The starting design is a 112-residue nanobody that sits mainly against the strands and loops of its target, immunity protein 8 of a polymorphic toxin system from Roseibium. All structures and binding effects described here are computed, not measured.

Target: MTGKLYVVRWEFSYAGNGFQPIFDIREIPPADDLTMLARLTINDTGKFYGDDFGITILCGRDRYNVRQSGKQKASWKFIKCERFDPDEVEAQILALVDRCASDRFEQWMDCLRKHFNWEYEGMKPAPY

Starting nanobody: EVQLVESGGGLVQAGGSLRLSCVASGIISDDSFLAWYRQPPGNERDWVATIWEDLTFYADSVKGRFTVSRDNAKNTLYLQMNSLEPEDTATYYCWDALRGIWGQGTLVTVSS

Computed backbone of the complex, before any changes:
Amino acid sequence: MTGKLYVVRWEFSYAGNGFQPIFDIREIPPADDLTMLARLTINDTGKFYGDDFGITILCGRDRYNVRQSGKQKASWKFIKCERFDPDEVEAQILALVDRCASDRFEQWMDCLRKHFNWEYEGMKPAPY
Amino acid sequence: EVQLVESGGGLVQAGGSLRLSCVASGIISDDSFLAWYRQPPGNERDWVATIWEDLTFYADSVKGRFTVSRDNAKNTLYLQMNSLEPEDTATYYCWDALRGIWGQGTLVTVSS
Repeated sequence: MTGKLYVVRWEFSYAGNGFQPIFDIREIPPADDLTMLARLTINDTGKFYGDDFGITILCGRDRYNVRQSGKQKASWKFIKCERFDPDEVEAQILALVDRCASDRFEQWMDCLRKHFNWEYEGMKPAPY
Repeated sequence: EVQLVESGGGLVQAGGSLRLSCVASGIISDDSFLAWYRQPPGNERDWVATIWEDLTFYADSVKGRFTVSRDNAKNTLYLQMNSLEPEDTATYYCWDALRGIWGQGTLVTVSS
């Protein structure tokens, strides 16, 4: 049986509201151009705990802002849209999360780290 | 564990300038969404500026006067504040959006 992954908390920050955190994507107005950070808490239990993973949403003209720095910014860590549609963005995020589903923690963690920016990426582990 | 420490605040007269620094104890990079917020006395925190990749974003109230920048080699976020007004008086905080962590703040007081 393939395990399931749950996004148990959503947090969004975008330029149009001064990067104030928003917890419901549908509170974000439709827009032609958008740069937004989605911060997701993801686990395999559905309970309110776990690590945070980031992904950047780039819509409209903003899609072109990262091309020159894209060596480690492969399209896997960005969602690009012609215009911002909250239903479409949510569906794309959930599709990426669902592609990582596995019974095995190491497998789904490694997959999420390929598609998202893990909050602990590049940090030295605590010695305990 | 990542900590953010702000410095550079102080008392300045209107029209003056200050440069704030925020030193991270962990690695920051172009992928980091890093921001400055400020909390005026008796008020909620207000967003000031954000830097991510080559992009910078500013609140309307500071546009043209403040400049956010980053030095990844020093793990430091900066806020250059010019043409300061008494309304800029606040405690200024840096914020790492992905990690959800705040600095302790540095007080800026702008006298008339």

Numbering runs sequentially along each chain, with no antibody scheme. The binder's F33, W47, T50 and F57 gather around target F19, a loop residue, while binder W52 lies across target T35, T56, L58 and F78. In CDR3, L98 rests on target R39, N117 and E119. Each trial makes a substitution in the best binder so far, called the template.

Trial 1 is F33->P in CDR1, where the phenylalanine lies against target F19, L37 and T56. The substitution is predicted to diminish binding. The variant has no reliably modelled pose, but proline plausibly costs aromatic packing and constrains the backbone. The template keeps F33.

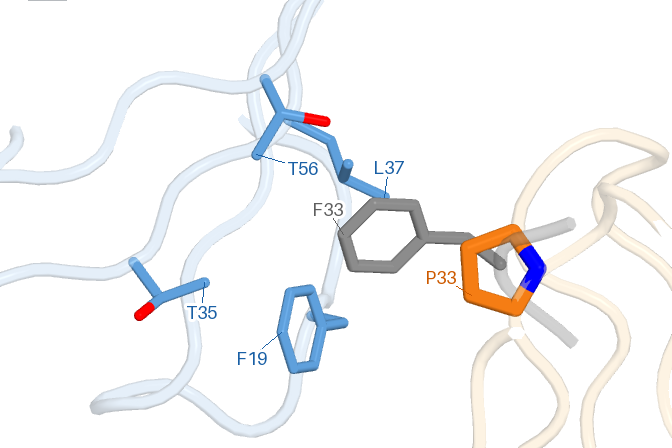
F33->P beside target F19, T35, L37 and T56, with the old side chain in gray, the new one in orange and target residues in blue. Each close-up shows one of several predicted models, with close polar atoms joined by dashes; the text goes by what most predictions agree on, which may be fewer bonds.

Trial 2 makes G100->K in CDR3, replacing a glycine that only grazes target R39. Predicted affinity is higher, and K100 joins the template. The lysine lies along target E11 and R39 and forms a salt bridge with E11, which apparently outweighs having the positive target R9 and R39 close by. Changes elsewhere may contribute: binder I27 meets target G122, binder Y37 hydrogen-bonds to the backbone of target G18, and binder D54 forms a salt bridge with target R67.

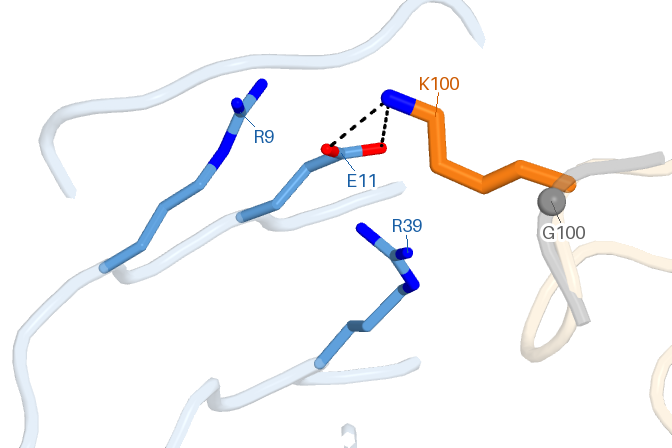
G100->K with target R9, E11 and R39.

In trial 3, D31->N removes the charge from a CDR1 aspartate that, in this template, just brushes target N117. Predicted affinity is lower, so D31 stays. The variant cannot be placed on the target with confidence, and so faint an original contact does not explain the loss.

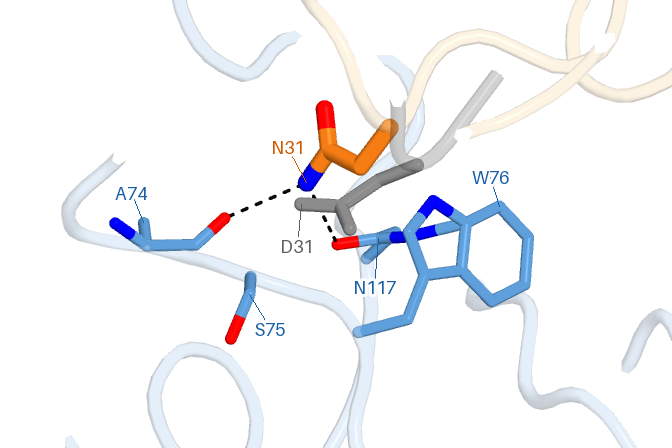
D31->N with target A74, S75, W76 and N117.

Trial 4 tests L98->V in CDR3. The leucine nestles against target R39, N117 and E119, and its backbone hydrogen-bonds to R39. Valine is predicted to diminish binding sharply and is not kept. No dependable pose emerges, though a shorter side chain that branches next to the backbone may be unable to fill the same space.

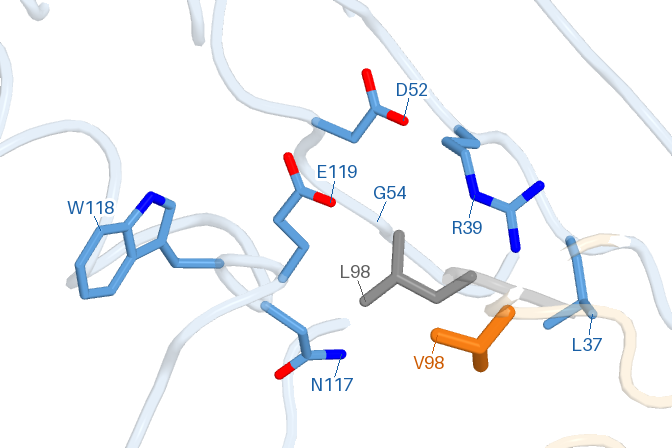
L98->V with target residues including L37, R39, N117 and E119.

Trial 5, I27->V, trims a CDR1 side chain that touches target G122. Predicted affinity is essentially unchanged, and the template retains I27. Valine makes no consistent contact with the target, which suggests that touching G122 is worth little.

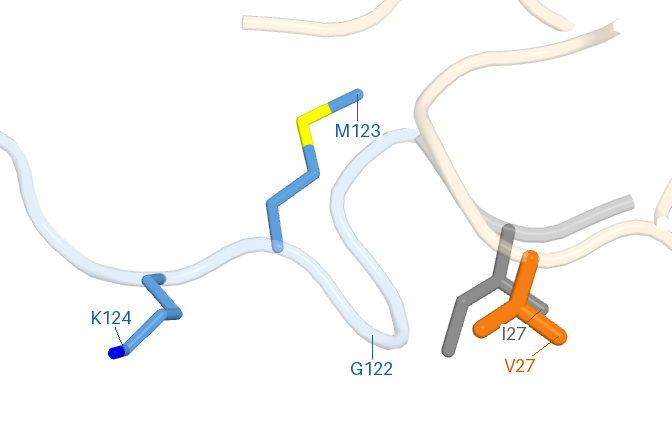
I27->V with target G122, M123 and K124.

Trial 6 makes F33->W, at the CDR1 ring that rests on target F19, L37 and T56. This is predicted to boost binding greatly, and W33 is carried forward with K100. Tryptophan keeps those partners, extends to target T35 and M36, and hydrogen-bonds to target T56, although binder Y37 loses its bond to the target G18 backbone. The indole probably suits this mixed hydrophobic and polar patch because it offers both a broader face and an NH donor.

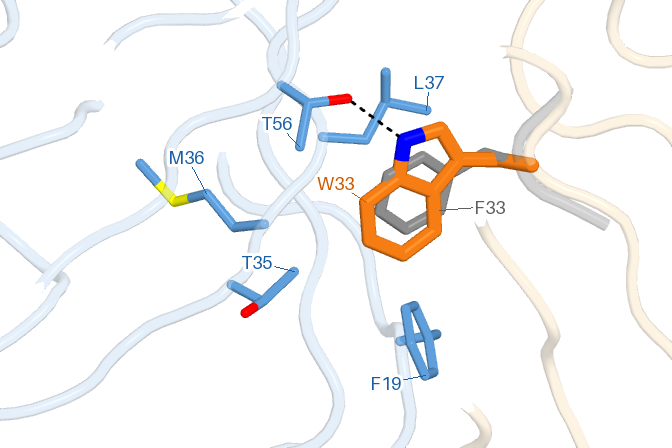
F33->W with target F19, T35, M36, L37 and T56.

Trial 7 is F57->L in CDR2, where the ring contacts target A15, F19 and T35. Predicted affinity is much lower, so F57 remains. Leucine only skims target A15. Binder Y37 and A97 pick up target G18 and F19 respectively, but binder W33 loses target M36, binder W47 loses target F19, and binder E53 loses target V66. The flat ring seems to support the surrounding interface in a way that hydrophobicity alone cannot.

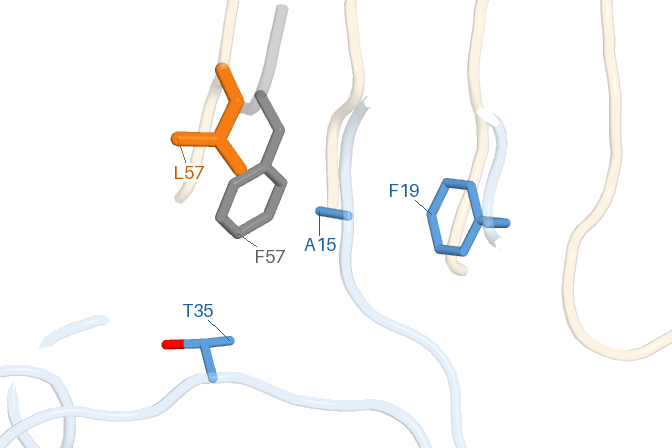
F57->L with target A15, F19 and T35.

In trial 8, A97->E replaces a CDR3 alanine in light contact with target L37 and R39. The substitution is predicted to diminish binding strongly and is dropped. Glutamate hydrogen-bonds to target S13 and leans on target L37, but it also comes close to the negative target E11. Meanwhile, binder L55 loses target T35 and binder L98 loses target F53. Charge repulsion and the cost of stripping water from a carboxylate likely exceed the value of the new hydrogen bond.

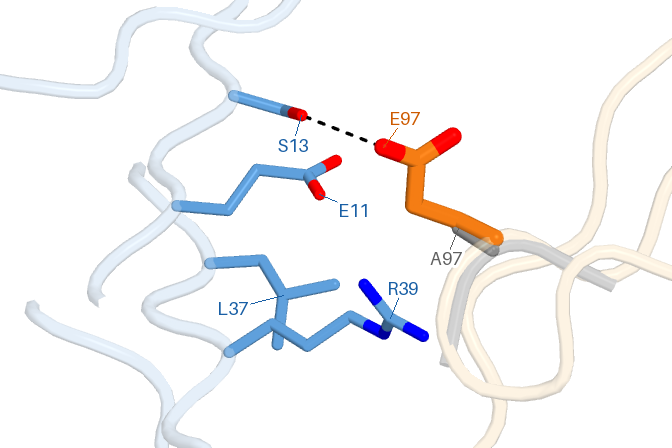
A97->E with target E11, S13, L37 and R39.

Trial 9 applies L98->V to the template that now carries W33. Here the leucine touches target R39, F53, N117 and E119, with its backbone bonded to R39. Predicted affinity is again far lower, and L98 stays. Valine contacts target L37 and E119 but gives up the other partners and the hydrogen bond, while binder L55 comes away from target T35. This supports the idea that the site needs leucine's reach and shape.

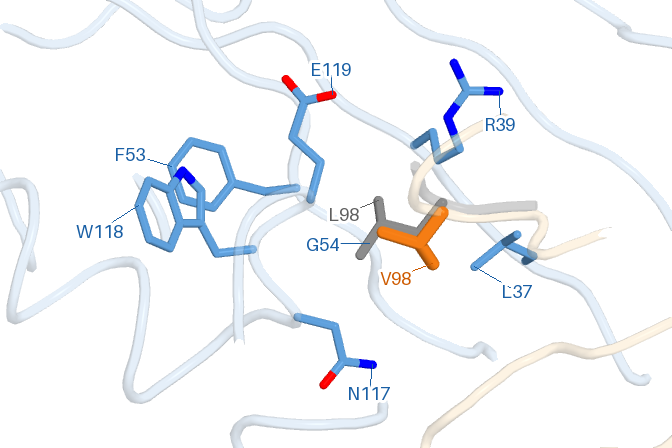
L98->V with target residues including L37, R39, F53, N117 and E119.

Trial 10 is A97->M, at the alanine that lightly meets target L37 and R39. Methionine is predicted to boost binding, and the template now holds W33, M97 and K100. The new side chain reaches target F19, adding to the hydrophobic cluster around that ring. A long side chain evidently fits here, so glutamate's problem is more likely its charge than its size.

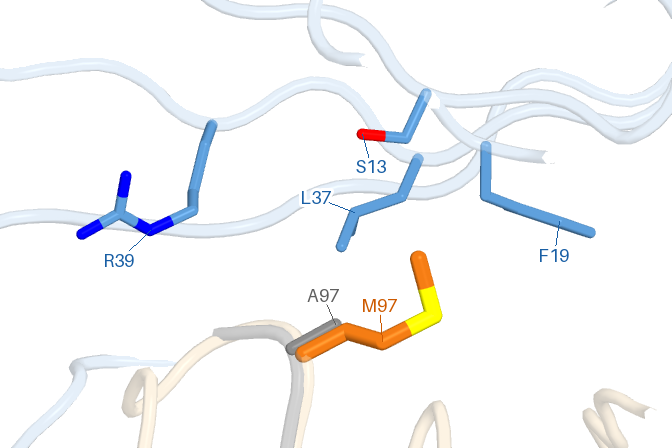
A97->M with target S13, F19, L37 and R39.

Trial 11 makes W52->N in CDR2. The tryptophan covers target T56, L58, V66 and F78 and hydrogen-bonds to T56. With asparagine, predicted affinity is lower, so W52 is retained. Only a glancing contact with target T56 survives at this position, although binder E53 now reaches target F78. A small polar amide is presumably a poor cover for this largely hydrophobic surface.

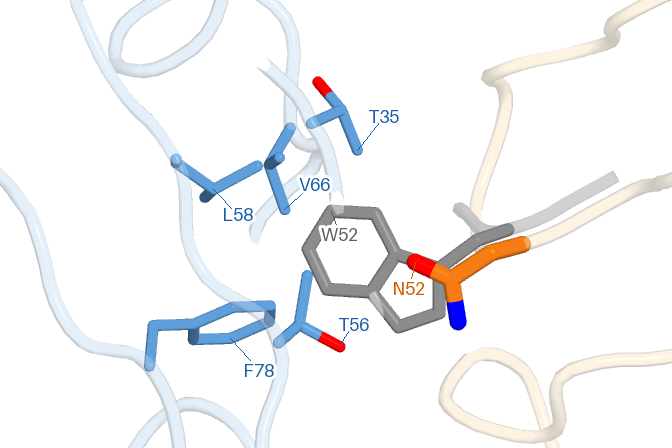
W52->N with target T35, T56, L58, V66 and F78.

In trial 12, T50->D changes a CDR2 threonine that sits against target F19. The substitution is predicted to diminish binding severely, and the template keeps T50. The variant's pose is uncertain, so the explanation is tentative: aspartate would put a charge into the nonpolar cluster around that ring.

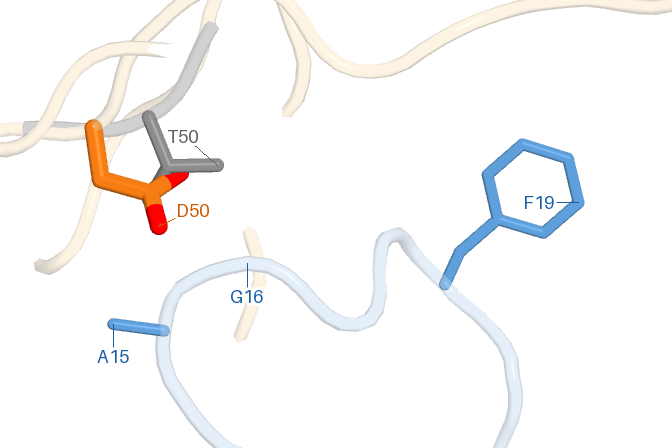
T50->D with target A15, G16 and F19.

Trial 13 tests D30->Y, at a CDR1 position with no lasting target contact. Predicted affinity stays about level, and D30 is left in place. Tyrosine does settle against target R67, but this added contact with a flexible loop side chain appears to bring little net benefit.

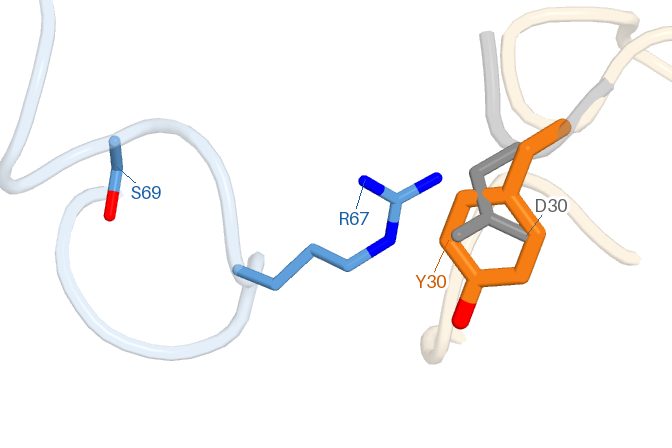
D30->Y with target R67 and S69.

Trial 14, D54->K, reverses a charge in CDR2. The aspartate lies against target R67, forming a salt bridge with its side chain and a hydrogen bond with its backbone. Binding is predicted to be much the same, and the template keeps D54. Lysine loses those interactions and merely grazes target N65, so the contacts alone do not explain the result. Possibly the salt bridge gains little over leaving both charges in water.

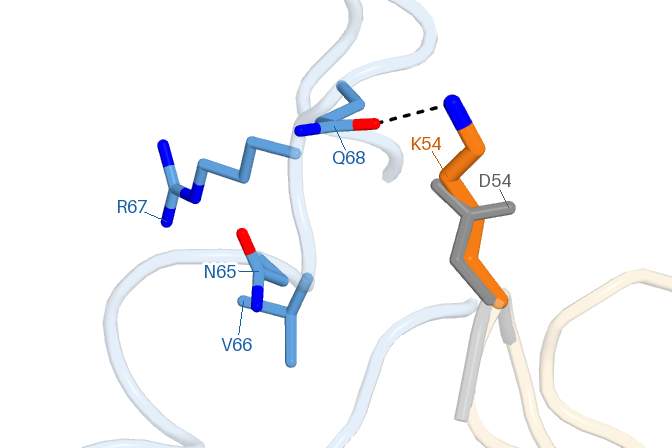
D54->K with target N65, V66, R67 and Q68.

Trial 15 is L98->T. In this template the leucine contacts target R39, N117 and E119 and has its backbone bond to R39. Predicted affinity is far lower, and the substitution is discarded. Threonine holds on to target N117 alone. The backbone of binder M97 now bonds to target R39, and binder D54 no longer rests on target R67. Like valine, threonine is short and beta-branched, which points to shape as their shared problem.

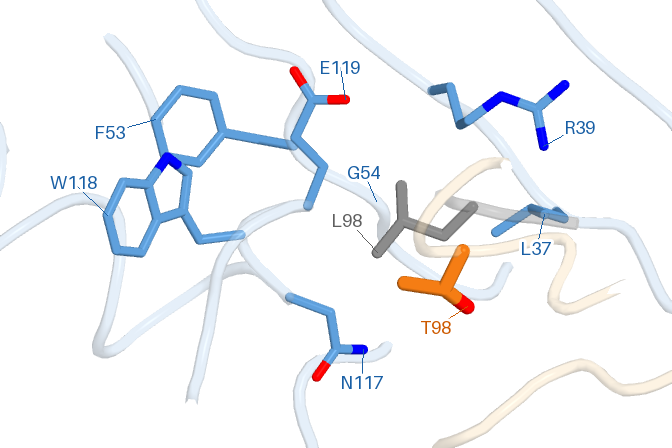
L98->T with target residues including L37, R39, N117 and E119.

Trial 16, E53->D, shortens a CDR2 side chain that touches target V66 and W76. There is no appreciable change in predicted affinity, so E53 stays. Aspartate keeps target V66 and trades W76 for a hydrogen bond to the backbone of target R67, while binder D30 gains a salt bridge with that arginine. These exchanges may cancel out, or each may count for little.

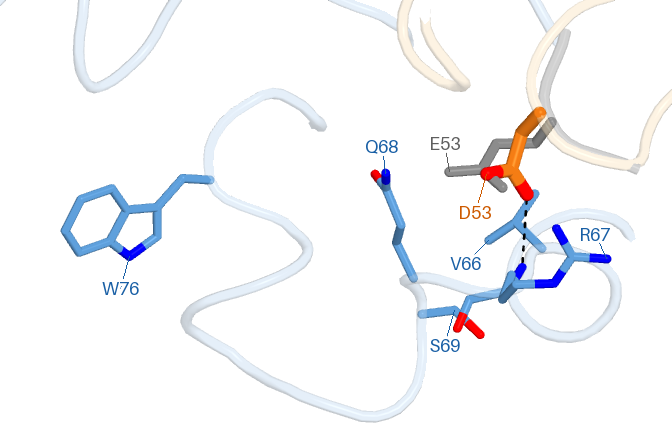
E53->D with target V66, R67, Q68, S69 and W76.

The best design overall is F33->W/A97->M/G100->K. Its predicted affinity is far higher than that of the starting nanobody, and its interface is modelled with confidence.

Final nanobody: EVQLVESGGGLVQAGGSLRLSCVASGIISDDSWLAWYRQPPGNERDWVATIWEDLTFYADSVKGRFTVSRDNAKNTLYLQMNSLEPEDTATYYCWDMLRKIWGQGTLVTVSS

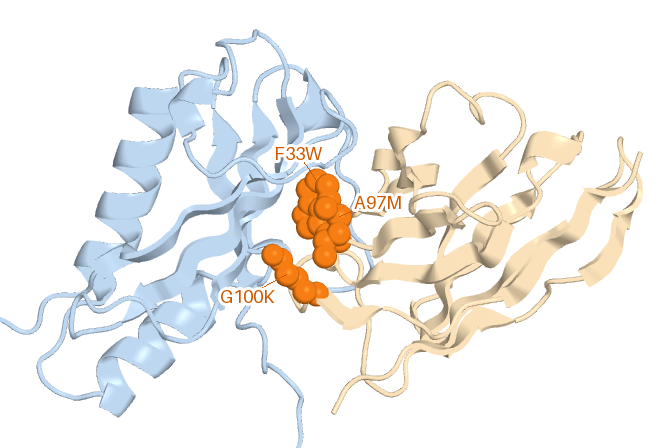
The whole final complex, with the target in pale blue, the binder in pale orange and the side chains from F33->W/A97->M/G100->K as orange spheres.

Against this target, the predictions favor a binder that surrounds target F19 and covers the nearby strands with aromatic and other uncharged side chains. That means tryptophan at binder position 33, for broad packing and a hydrogen bond to target T56, along with phenylalanine at 57, methionine at 97 and threonine at 50. Framework W47 also belongs to this cluster, though no substitution tests it. Tryptophan is favored at binder position 52, over target L58, V66 and F78. Near target R39, the preferences are leucine at binder position 98 and lysine at 100, the latter pairing with target E11. Binder D31, which hydrogen-bonds to target N117 and the target K77 backbone in the final model, is preferred over asparagine.

The predictions disfavor acidic side chains at binder positions 50 and 97, short beta-branched ones at 98, and loss of the aromatic ring at 33, 52 or 57. Binder positions 27, 30, 53 and 54 tolerate the substitutions tried, so contacts with target G122 and R67 look negotiable. The predicted gains come from fuller packing around target F19 and T56 and a positive charge within reach of target E11.